Q: The target is a colicin D immunity protein domain-containing protein from the Rhizobium/Agrobacterium group.

Target: MKKIDDLIASVQSIHGRYAAGRMERETVREWVLGLGGYPSPFAEALAIAMDWFRGKHDLDAEDLKTRDLAVLKAIAEAAET

Starting nanobody, numbered sequentially: QVQLVESGGGLVQAGDSLRLSCAASGRTAEIWAMAWFRQAPGKEREFVAAIALYNGSTYYADSVRGRFTISKDNAKNTVNLRMNSLKSEDTAIYYCAAQKKIIGLGRITDGTPDYWGQGTQVTVSS

Here is the predicted structure of the unmutated complex.
């Protein structure tokens, strides 16, 4: 059984490191795409995040990063819906 | 803070086409869905079309399916509504709307968006 608290802590850590410029976008993408096995509402938030990171987005780097961070935050906050 | 400005409304004949645009400005990275609603005289505001910005999925009211197309402009924070085969019953004020929340895809369709434009009039004469 996968622990929700571990997911939230991991997402918050990755969000912080990515926001600070300490992690490359491709590393964030690979991490998100490797997730799975979580119940609702986290399953829904992860499906949205995976669609986002699989897609190609015509955005400059700063706008792309802003949206990447919003997607990560939504995973951590999924239970608050 | 997000501002939505509609344009492209006007008077047309039944059977004509019209394209509405909605330009978003301000903190637009907060927006994850955009939609069009309309309100005819004496009626409640009703959902027309929506687009989810994270994957491009589109949603339509039954009354406009096959006639209207919602799309986003990749280079601008703009969504468009192409309206084909217009009928007199399409006469209404058309409002652009936006949702901040990424999760809960269908909520924008139930009339609870976070931001609204001021509207643009579309009048279809017979």
């Amino acid at each position: 059984m996968k622990k929700i608290d571990d997911l939230i802590a991991s997402v918050q850590s990755i969000h912080g490191r990515y926001a600070a410029g300490r992690m490359e976008r491709e590393t964030v993408r690979e991490w998100v795409l490797g997730l799975g096995g979580y119940p609702s509402p986290f399953a829904e938030a992860l499906a949205i995040a995976m669609d986002w990171f699989r897609g190609k987005h015509d955005l400059d780097a700063e706008d792309l990063k802003t949206r990447d961070l919003a997607v990560l935050k939504a995973i951590a906050e999924a239970a608050e819906t | 803070q997000v501002q939505l400005v509609e344009s492209g409304g006007g008077l047309v004949q039944a059977g004509d086409s019209l394209r509405l645009s909605c330009a978003a400005s301000g903190r637009t990275a907060e927006i994850w869905a955009m939609a069009w609603f309309r309100q005819a005289p004496g009626k409640e505001r009703e959902f027309v079309a929506a687009i989810a910005l994270y994957n491009g999925s589109t949603y339509y009211a039954d009354s406009v399916r096959g006639r209207f197309t919602i799309s986003k402009d990749n280079a601008k924070n703009t969504v468009n509504l192409r309206m084909n085969s217009l009928k007199s019953e399409d006469t209404a004020i058309y409002y652009c709307a936006a949702q901040k929340k990424i999760i809960g895809l269908g909520r924008i369709t139930d009339g609870t968006p976070d931001y609204w434009g001021q509207g643009t009039q579309v009048t279809v004469s017979s």

A: All structures and outcomes here are computed predictions, untested by experiment.

Q: Assess whether mutating the binder's leucine 53 to tryptophan, isoleucine 102 to valine and arginine 107 to alanine damages binding.

A: It doesn't; predicted binding improves, making this mutant the reference. Trp53 lies against target Arg67, where leucine had no stable contact, perhaps because a broad ring suits arginine's flat end. Position 102 trades target Ile48, Ala70 and Val71 for Ala74, while 107 stays unengaged. Binder Tyr54 also gains target Trp52.

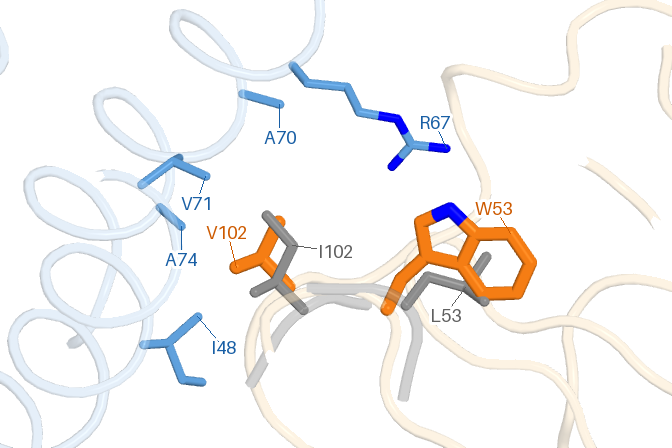
Isoleucine 102 to valine and leucine 53 to tryptophan near target Arg67 and Ala74, with old side chains gray, new ones orange and target residues blue. Throughout, dashed lines are the polar contacts of just the one model drawn; some don't hold up in repeat predictions, and the text doesn't count them.

Q: Categorise alanine 29 to glutamine with valine 102 to tryptophan: affinity-enhancing, reducing or neutral.

A: Strongly affinity-reducing in the prediction. Ala29 grazed target Thr66 and Arg67, and Val102 rested on target Ala74. Tryptophan may be too bulky there, but the mutant cannot be placed reliably.

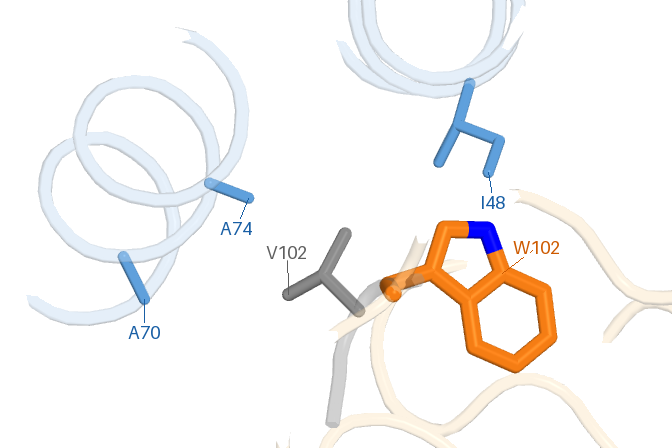
Valine 102 to tryptophan near target Ile48, Ala70 and Ala74.

Q: Label glutamate 30 to leucine with proline 113 to valine as gain, loss or neutral.

A: A predicted gain, and the new reference. Unlike glutamate, Leu30 settles against target Thr66, whose methyl group may suit it; 113 remains out of contact. The binder shifts: Tyr54 hydrogen-bonds to target Asp51, Lys101 forms a salt bridge with target Glu77, and Trp32 moves from target Ala70 to Ile48. Binder Tyr54 leaves that isoleucine, and Thr28 loses its backbone bond to target Arg67.

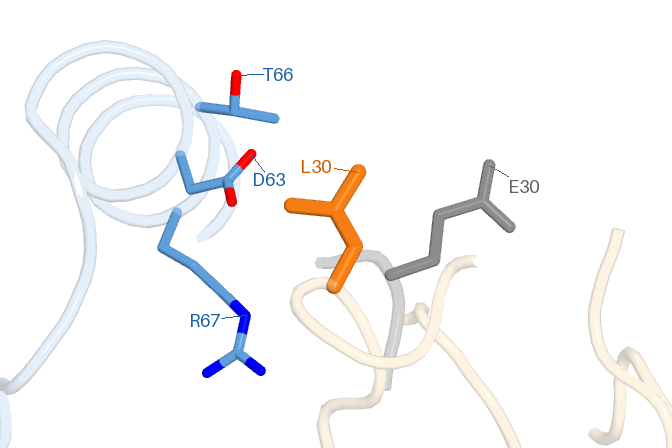
Glutamate 30 to leucine near target Asp63, Thr66 and Arg67.

Q: After lysine 100 to glutamate, glycine 104 to proline and glycine 106 to arginine, does binding go down?

A: No, it is predicted to rise, and this becomes the reference. Pro104 packs against target Ile48, which glycine only brushed, and may stiffen the loop. Arg106 just reaches target Glu44, while 100 has no partner before or after. No single mutation can be credited.

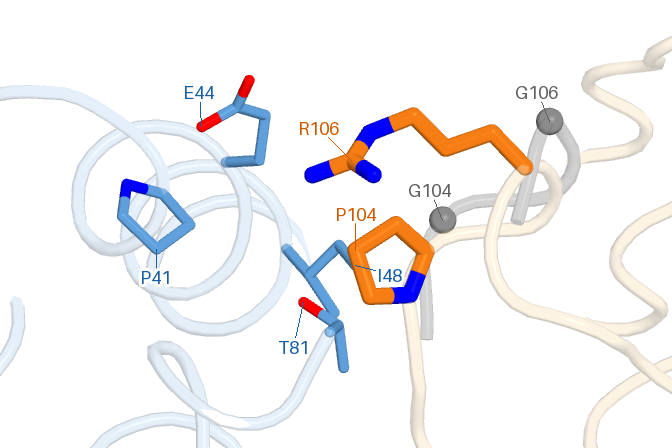
Glycine 104 to proline and glycine 106 to arginine near target Glu44 and Ile48.

Q: Do serine 57 to aspartate, isoleucine 103 to leucine and isoleucine 108 to valine damage binding?

A: They do; predicted binding suffers. Leu103 skims target Ile48 and Thr81 as isoleucine did, 57 and 108 stay unengaged, and binder Trp32 adds target Trp52 and Val71. These contacts don't explain the decline.

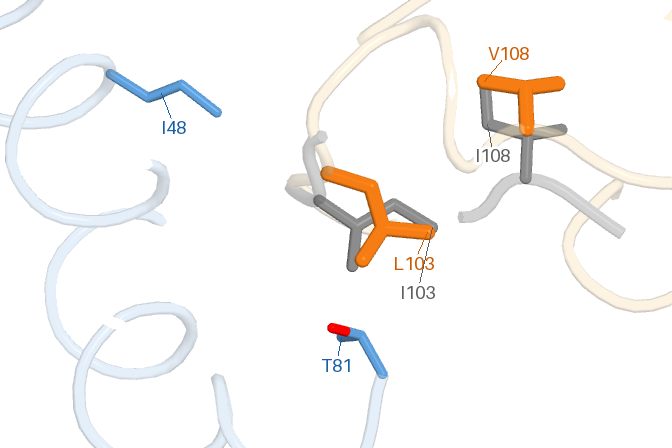
Isoleucine 103 to leucine and isoleucine 108 to valine, with target Ile48 and Thr81.

Q: How would you categorise alanine 33 to threonine with isoleucine 108 to valine?

A: Sharply affinity-reducing, as modelled. Neither position holds the target before or after, but binder Leu30 loses target Asp63, Thr66 and Arg67. New packing by binder Ala29 and Trp32 apparently cannot compensate.

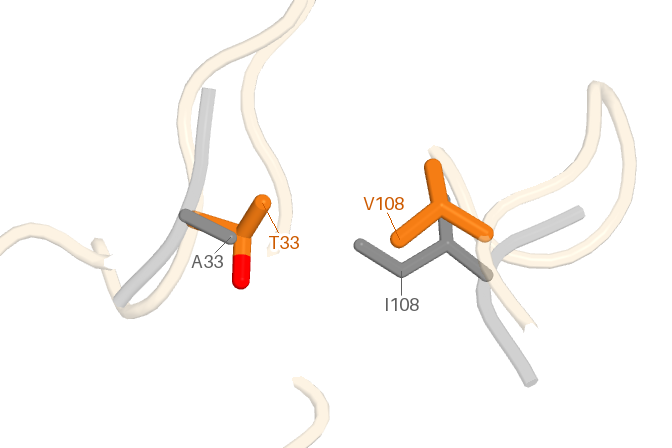
Alanine 33 to threonine and isoleucine 108 to valine.

Q: Is serine 57 to aspartate with isoleucine 108 to valine a gain, a loss or neutral?

A: About neutral in the prediction, so the reference stands. Neither site makes or loses a steady contact. This points to binder Leu103 and Thr33 as the likely liabilities in the previous two mutants.

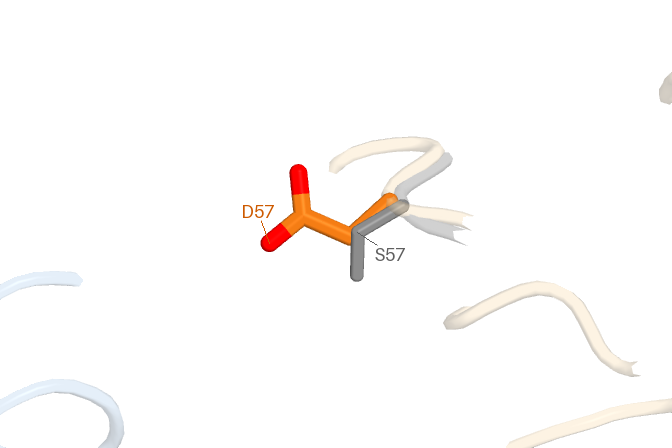
Serine 57 to aspartate.

Q: With lysine 101 to methionine, valine 102 to proline and arginine 106 to leucine, does binding fall?

A: Yes, predicted binding falls steeply, and no dependable arrangement emerges. Methionine cannot keep the salt bridge to target Glu77, and leucine removes a positive charge beside target Glu44. Proline may distort the loop where valine met target Ala70, Val71 and Ala74.

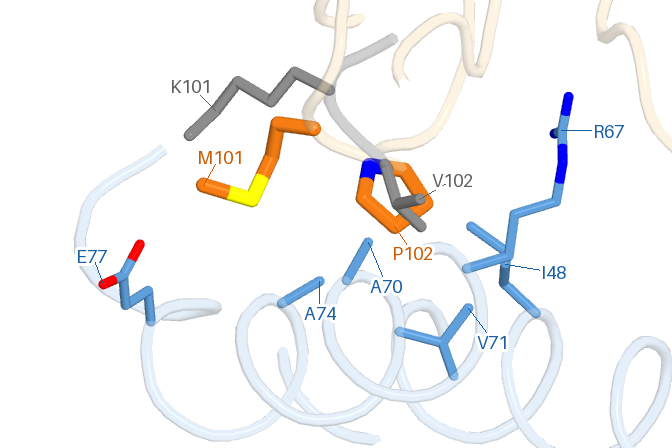
Valine 102 to proline and lysine 101 to methionine near target Ala70, Val71, Ala74 and Glu77.

Q: Assess whether glycine 56 to aspartate, serine 57 to aspartate and isoleucine 108 to valine damage binding.

A: They do; predicted binding suffers badly. Only Asp56 separates this from the neutral mutant. None of these sites engages the target, so contacts offer no explanation; the loop may need glycine's flexibility or tolerate adjacent negative charges poorly.

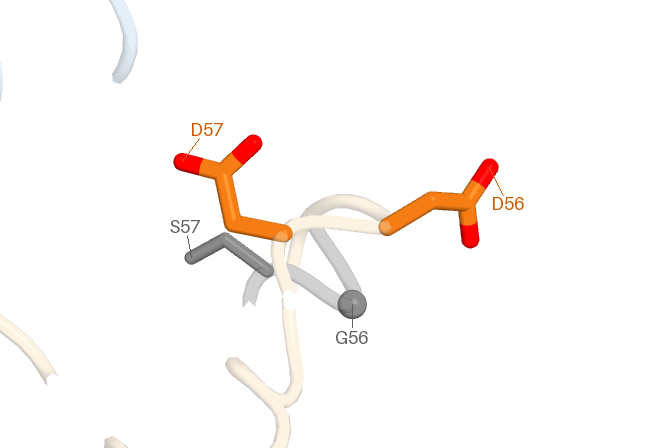
Glycine 56 to aspartate and serine 57 to aspartate.

Q: Categorise alanine 29 to isoleucine, tyrosine 54 to leucine and asparagine 55 to arginine.

A: Predicted to be strongly affinity-reducing. Tyr54 and Asn55 both hydrogen-bonded to target Asp51. Arg55 now forms a salt bridge there, while Leu54 lies against target Trp52 and Arg67. Ile29 sits more snugly than alanine against target Leu59, Asp63 and Arg67, but binder Leu30 loses its contacts. The new interactions seem not to repay those displaced.

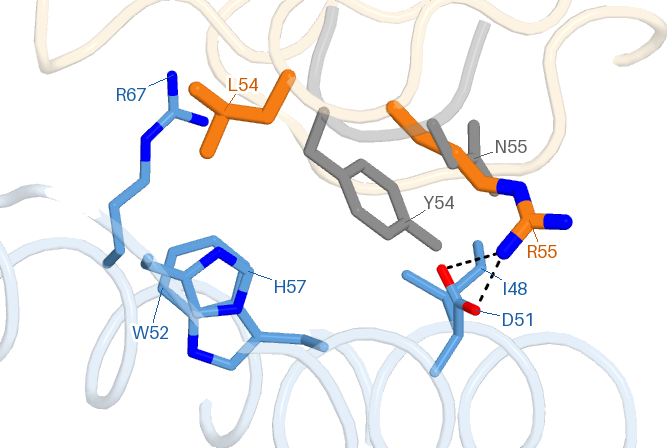
Tyrosine 54 to leucine and asparagine 55 to arginine near target Asp51, Trp52 and Arg67.

Q: Label tyrosine 54 to phenylalanine with arginine 106 to aspartate as gain, loss or neutral.

A: A large predicted loss. Phe54 still rests against target Asp51 and Trp52 but lacks the hydroxyl that bonded to Asp51. Asp106 gives up arginine's light contact with target Glu44 and may be repelled by it. Either mutation could be responsible.

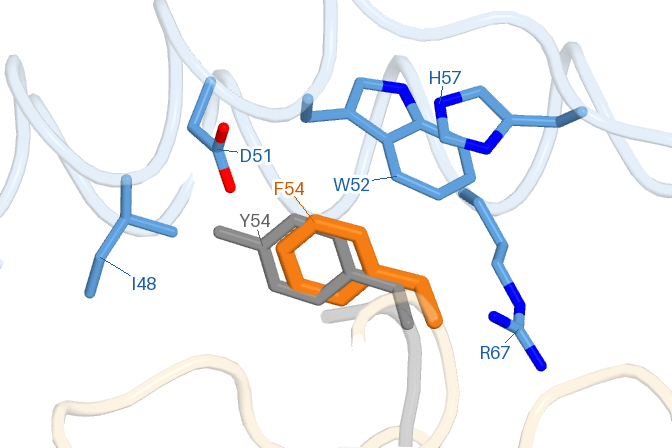
Tyrosine 54 to phenylalanine near target Asp51 and Trp52.

Q: After arginine 27 to tyrosine, alanine 29 to phenylalanine and tyrosine 54 to leucine, does binding go down?

A: Yes, far down in the prediction, with the binder's position uncertain. Arg27 had no lasting partner. Phenylalanine may crowd target Leu59, Asp63 and Arg67, which alanine grazed, and leucine cannot supply tyrosine's hydrogen bond to target Asp51.

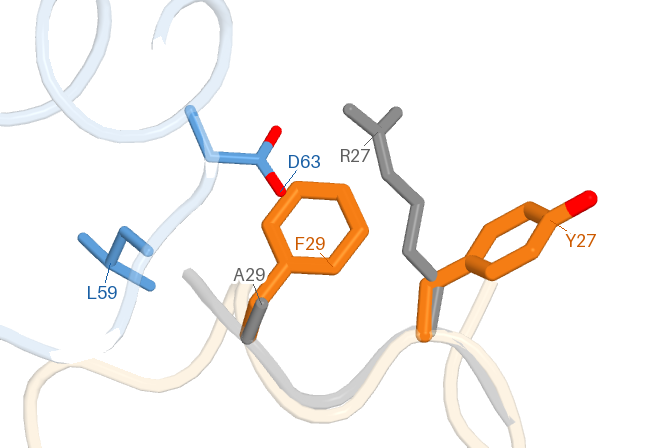
Alanine 29 to phenylalanine and arginine 27 to tyrosine, overlaid on the reference pose, with target Leu59 and Asp63.

Q: Do alanine 29 to glycine, leucine 30 to methionine and valine 102 to phenylalanine harm binding?

A: They do; modelled binding suffers greatly, and the new contacts cannot be trusted. Ala29 and Leu30 lay by target Asp63 and Arg67, and more flexible replacements may loosen that loop. Phenylalanine, like tryptophan earlier, may overfill valine's place against target Ala74.

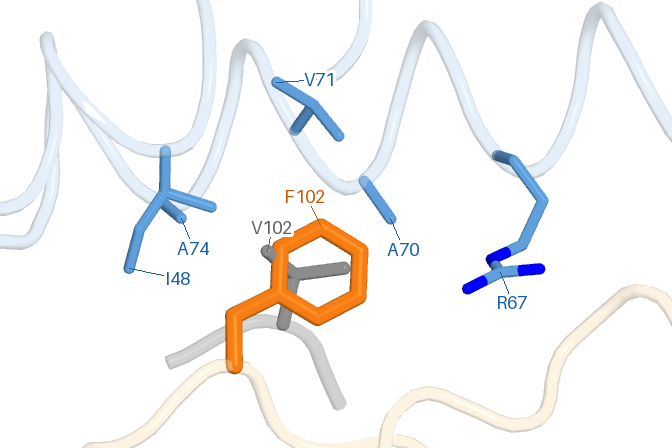
Valine 102 to phenylalanine near target Ala70, Val71 and Ala74.

Q: Which category fits tryptophan 32 to glutamate with tyrosine 54 to glutamate?

A: Severely affinity-reducing, as computed, with no convincing fit. Trp32 covered target Ile48 and Arg67, and Tyr54 covered target Asp51 and Trp52. Both rings are gone, and a negative charge beside Asp51 would probably be repelled.

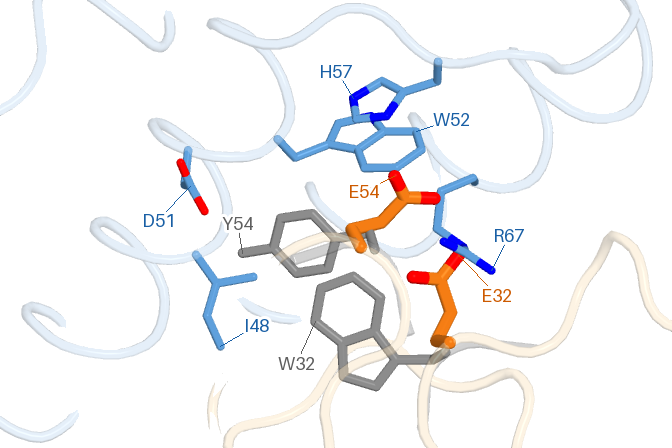
Tyrosine 54 to glutamate and tryptophan 32 to glutamate, overlaid on the reference pose, with target Ile48, Asp51, Trp52 and Arg67.

Q: Gain, loss or neutral for arginine 27 to lysine, leucine 30 to tyrosine and lysine 101 to arginine?

A: A heavy predicted loss. Position 27 stays unengaged. Tyr30 keeps target Thr66 but loses Asp63, and the backbone bond to target Arg67 passes to binder Ala29. Arg101 loses the salt bridge with target Glu77, suggesting that positive charge alone doesn't secure it.

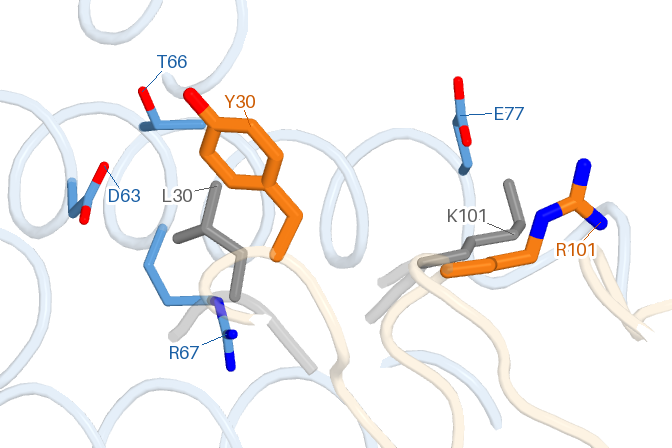
Leucine 30 to tyrosine and lysine 101 to arginine with target Asp63, Thr66, Arg67 and Glu77.

Q: Does binding drop after leucine 30 to phenylalanine, tyrosine 54 to serine and alanine 107 to aspartate?

A: Yes, it is predicted to drop sharply, leaving the complex poorly defined. A ring may not fit leucine's place against target Asp63 and Thr66, and serine is probably too short to span target Asp51 and Trp52. Aspartate also adds charge where alanine brushed target Thr81.

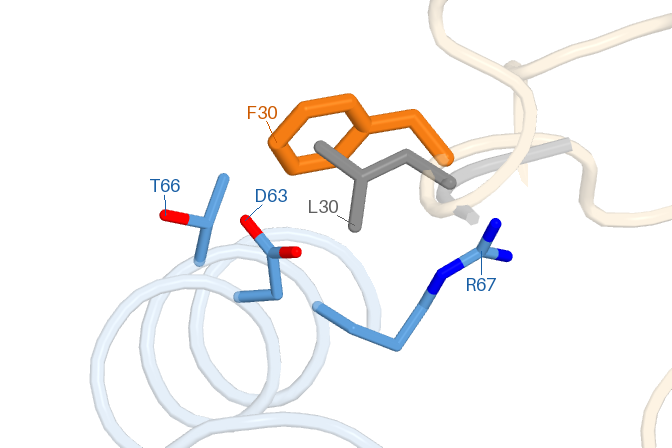
Leucine 30 to phenylalanine near target Asp63, Thr66 and Arg67.

Q: Assess whether serine 57 to aspartate with isoleucine 103 to leucine damages binding.

A: It does; predicted binding suffers. Asp57 stays unengaged, while Leu103 settles against target Thr81, where isoleucine skimmed both Thr81 and Ile48. Binder Trp32 adds target Trp52 and Val71, and binder Leu30 swaps its backbone bond to target Arg67 for packing. Both Leu103 mutants decline, perhaps because isoleucine's branching suits the loop better.

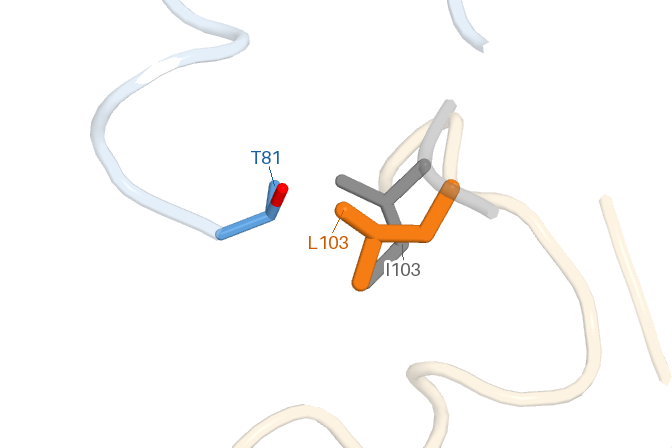
Isoleucine 103 to leucine near target Thr81.

Q: Which design is best overall?

A: The standing reference, predicted to bind far better than the start, with moderate confidence in its interface. It carries Leu30, Trp53, Glu100, Val102, Pro104, Arg106, Ala107 and Val113.

Final nanobody: QVQLVESGGGLVQAGDSLRLSCAASGRTALIWAMAWFRQAPGKEREFVAAIAWYNGSTYYADSVRGRFTISKDNAKNTVNLRMNSLKSEDTAIYYCAAQEKVIPLRAITDGTVDYWGQGTQVTVSS

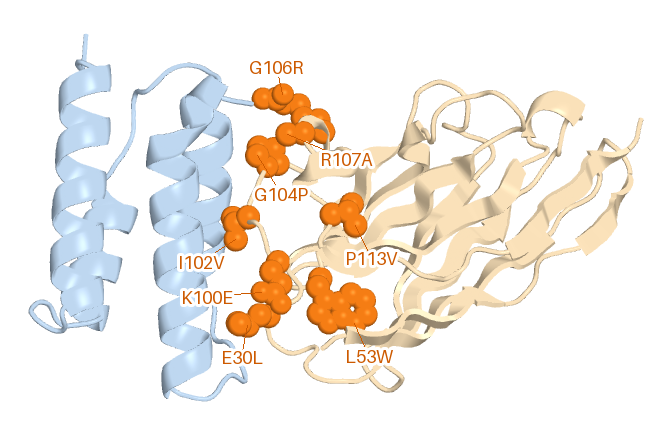
The final complex, with the target pale blue, the binder pale orange and side chains that differ from the start as orange spheres.

Q: What does this target want from a binder?

A: The predictions favor packing against its helices, anchored by a few polar bonds, though mutations made together leave individual roles uncertain. In CDR1, that means Leu30 against target Asp63 and Thr66, backbone bonds from Leu30 and Ile31 to target Arg67, and the ring of Trp32 over target Ile48 and Arg67. In CDR2, Tyr54 and Asn55 hydrogen-bond to target Asp51, with tyrosine also covering target Trp52. In CDR3, Lys101 pairs with target Glu77, compact Val102 fits target Ala70, Val71 and Ala74, and Pro104 rests on target Ile48.

The predictions argue against aromatic rings at binder positions 30 and 102, and against replacing Trp32, Tyr54 or Lys101. They also favor keeping binder Ala33, Gly56 and Ile103, which seem to matter despite little or no contact with the target.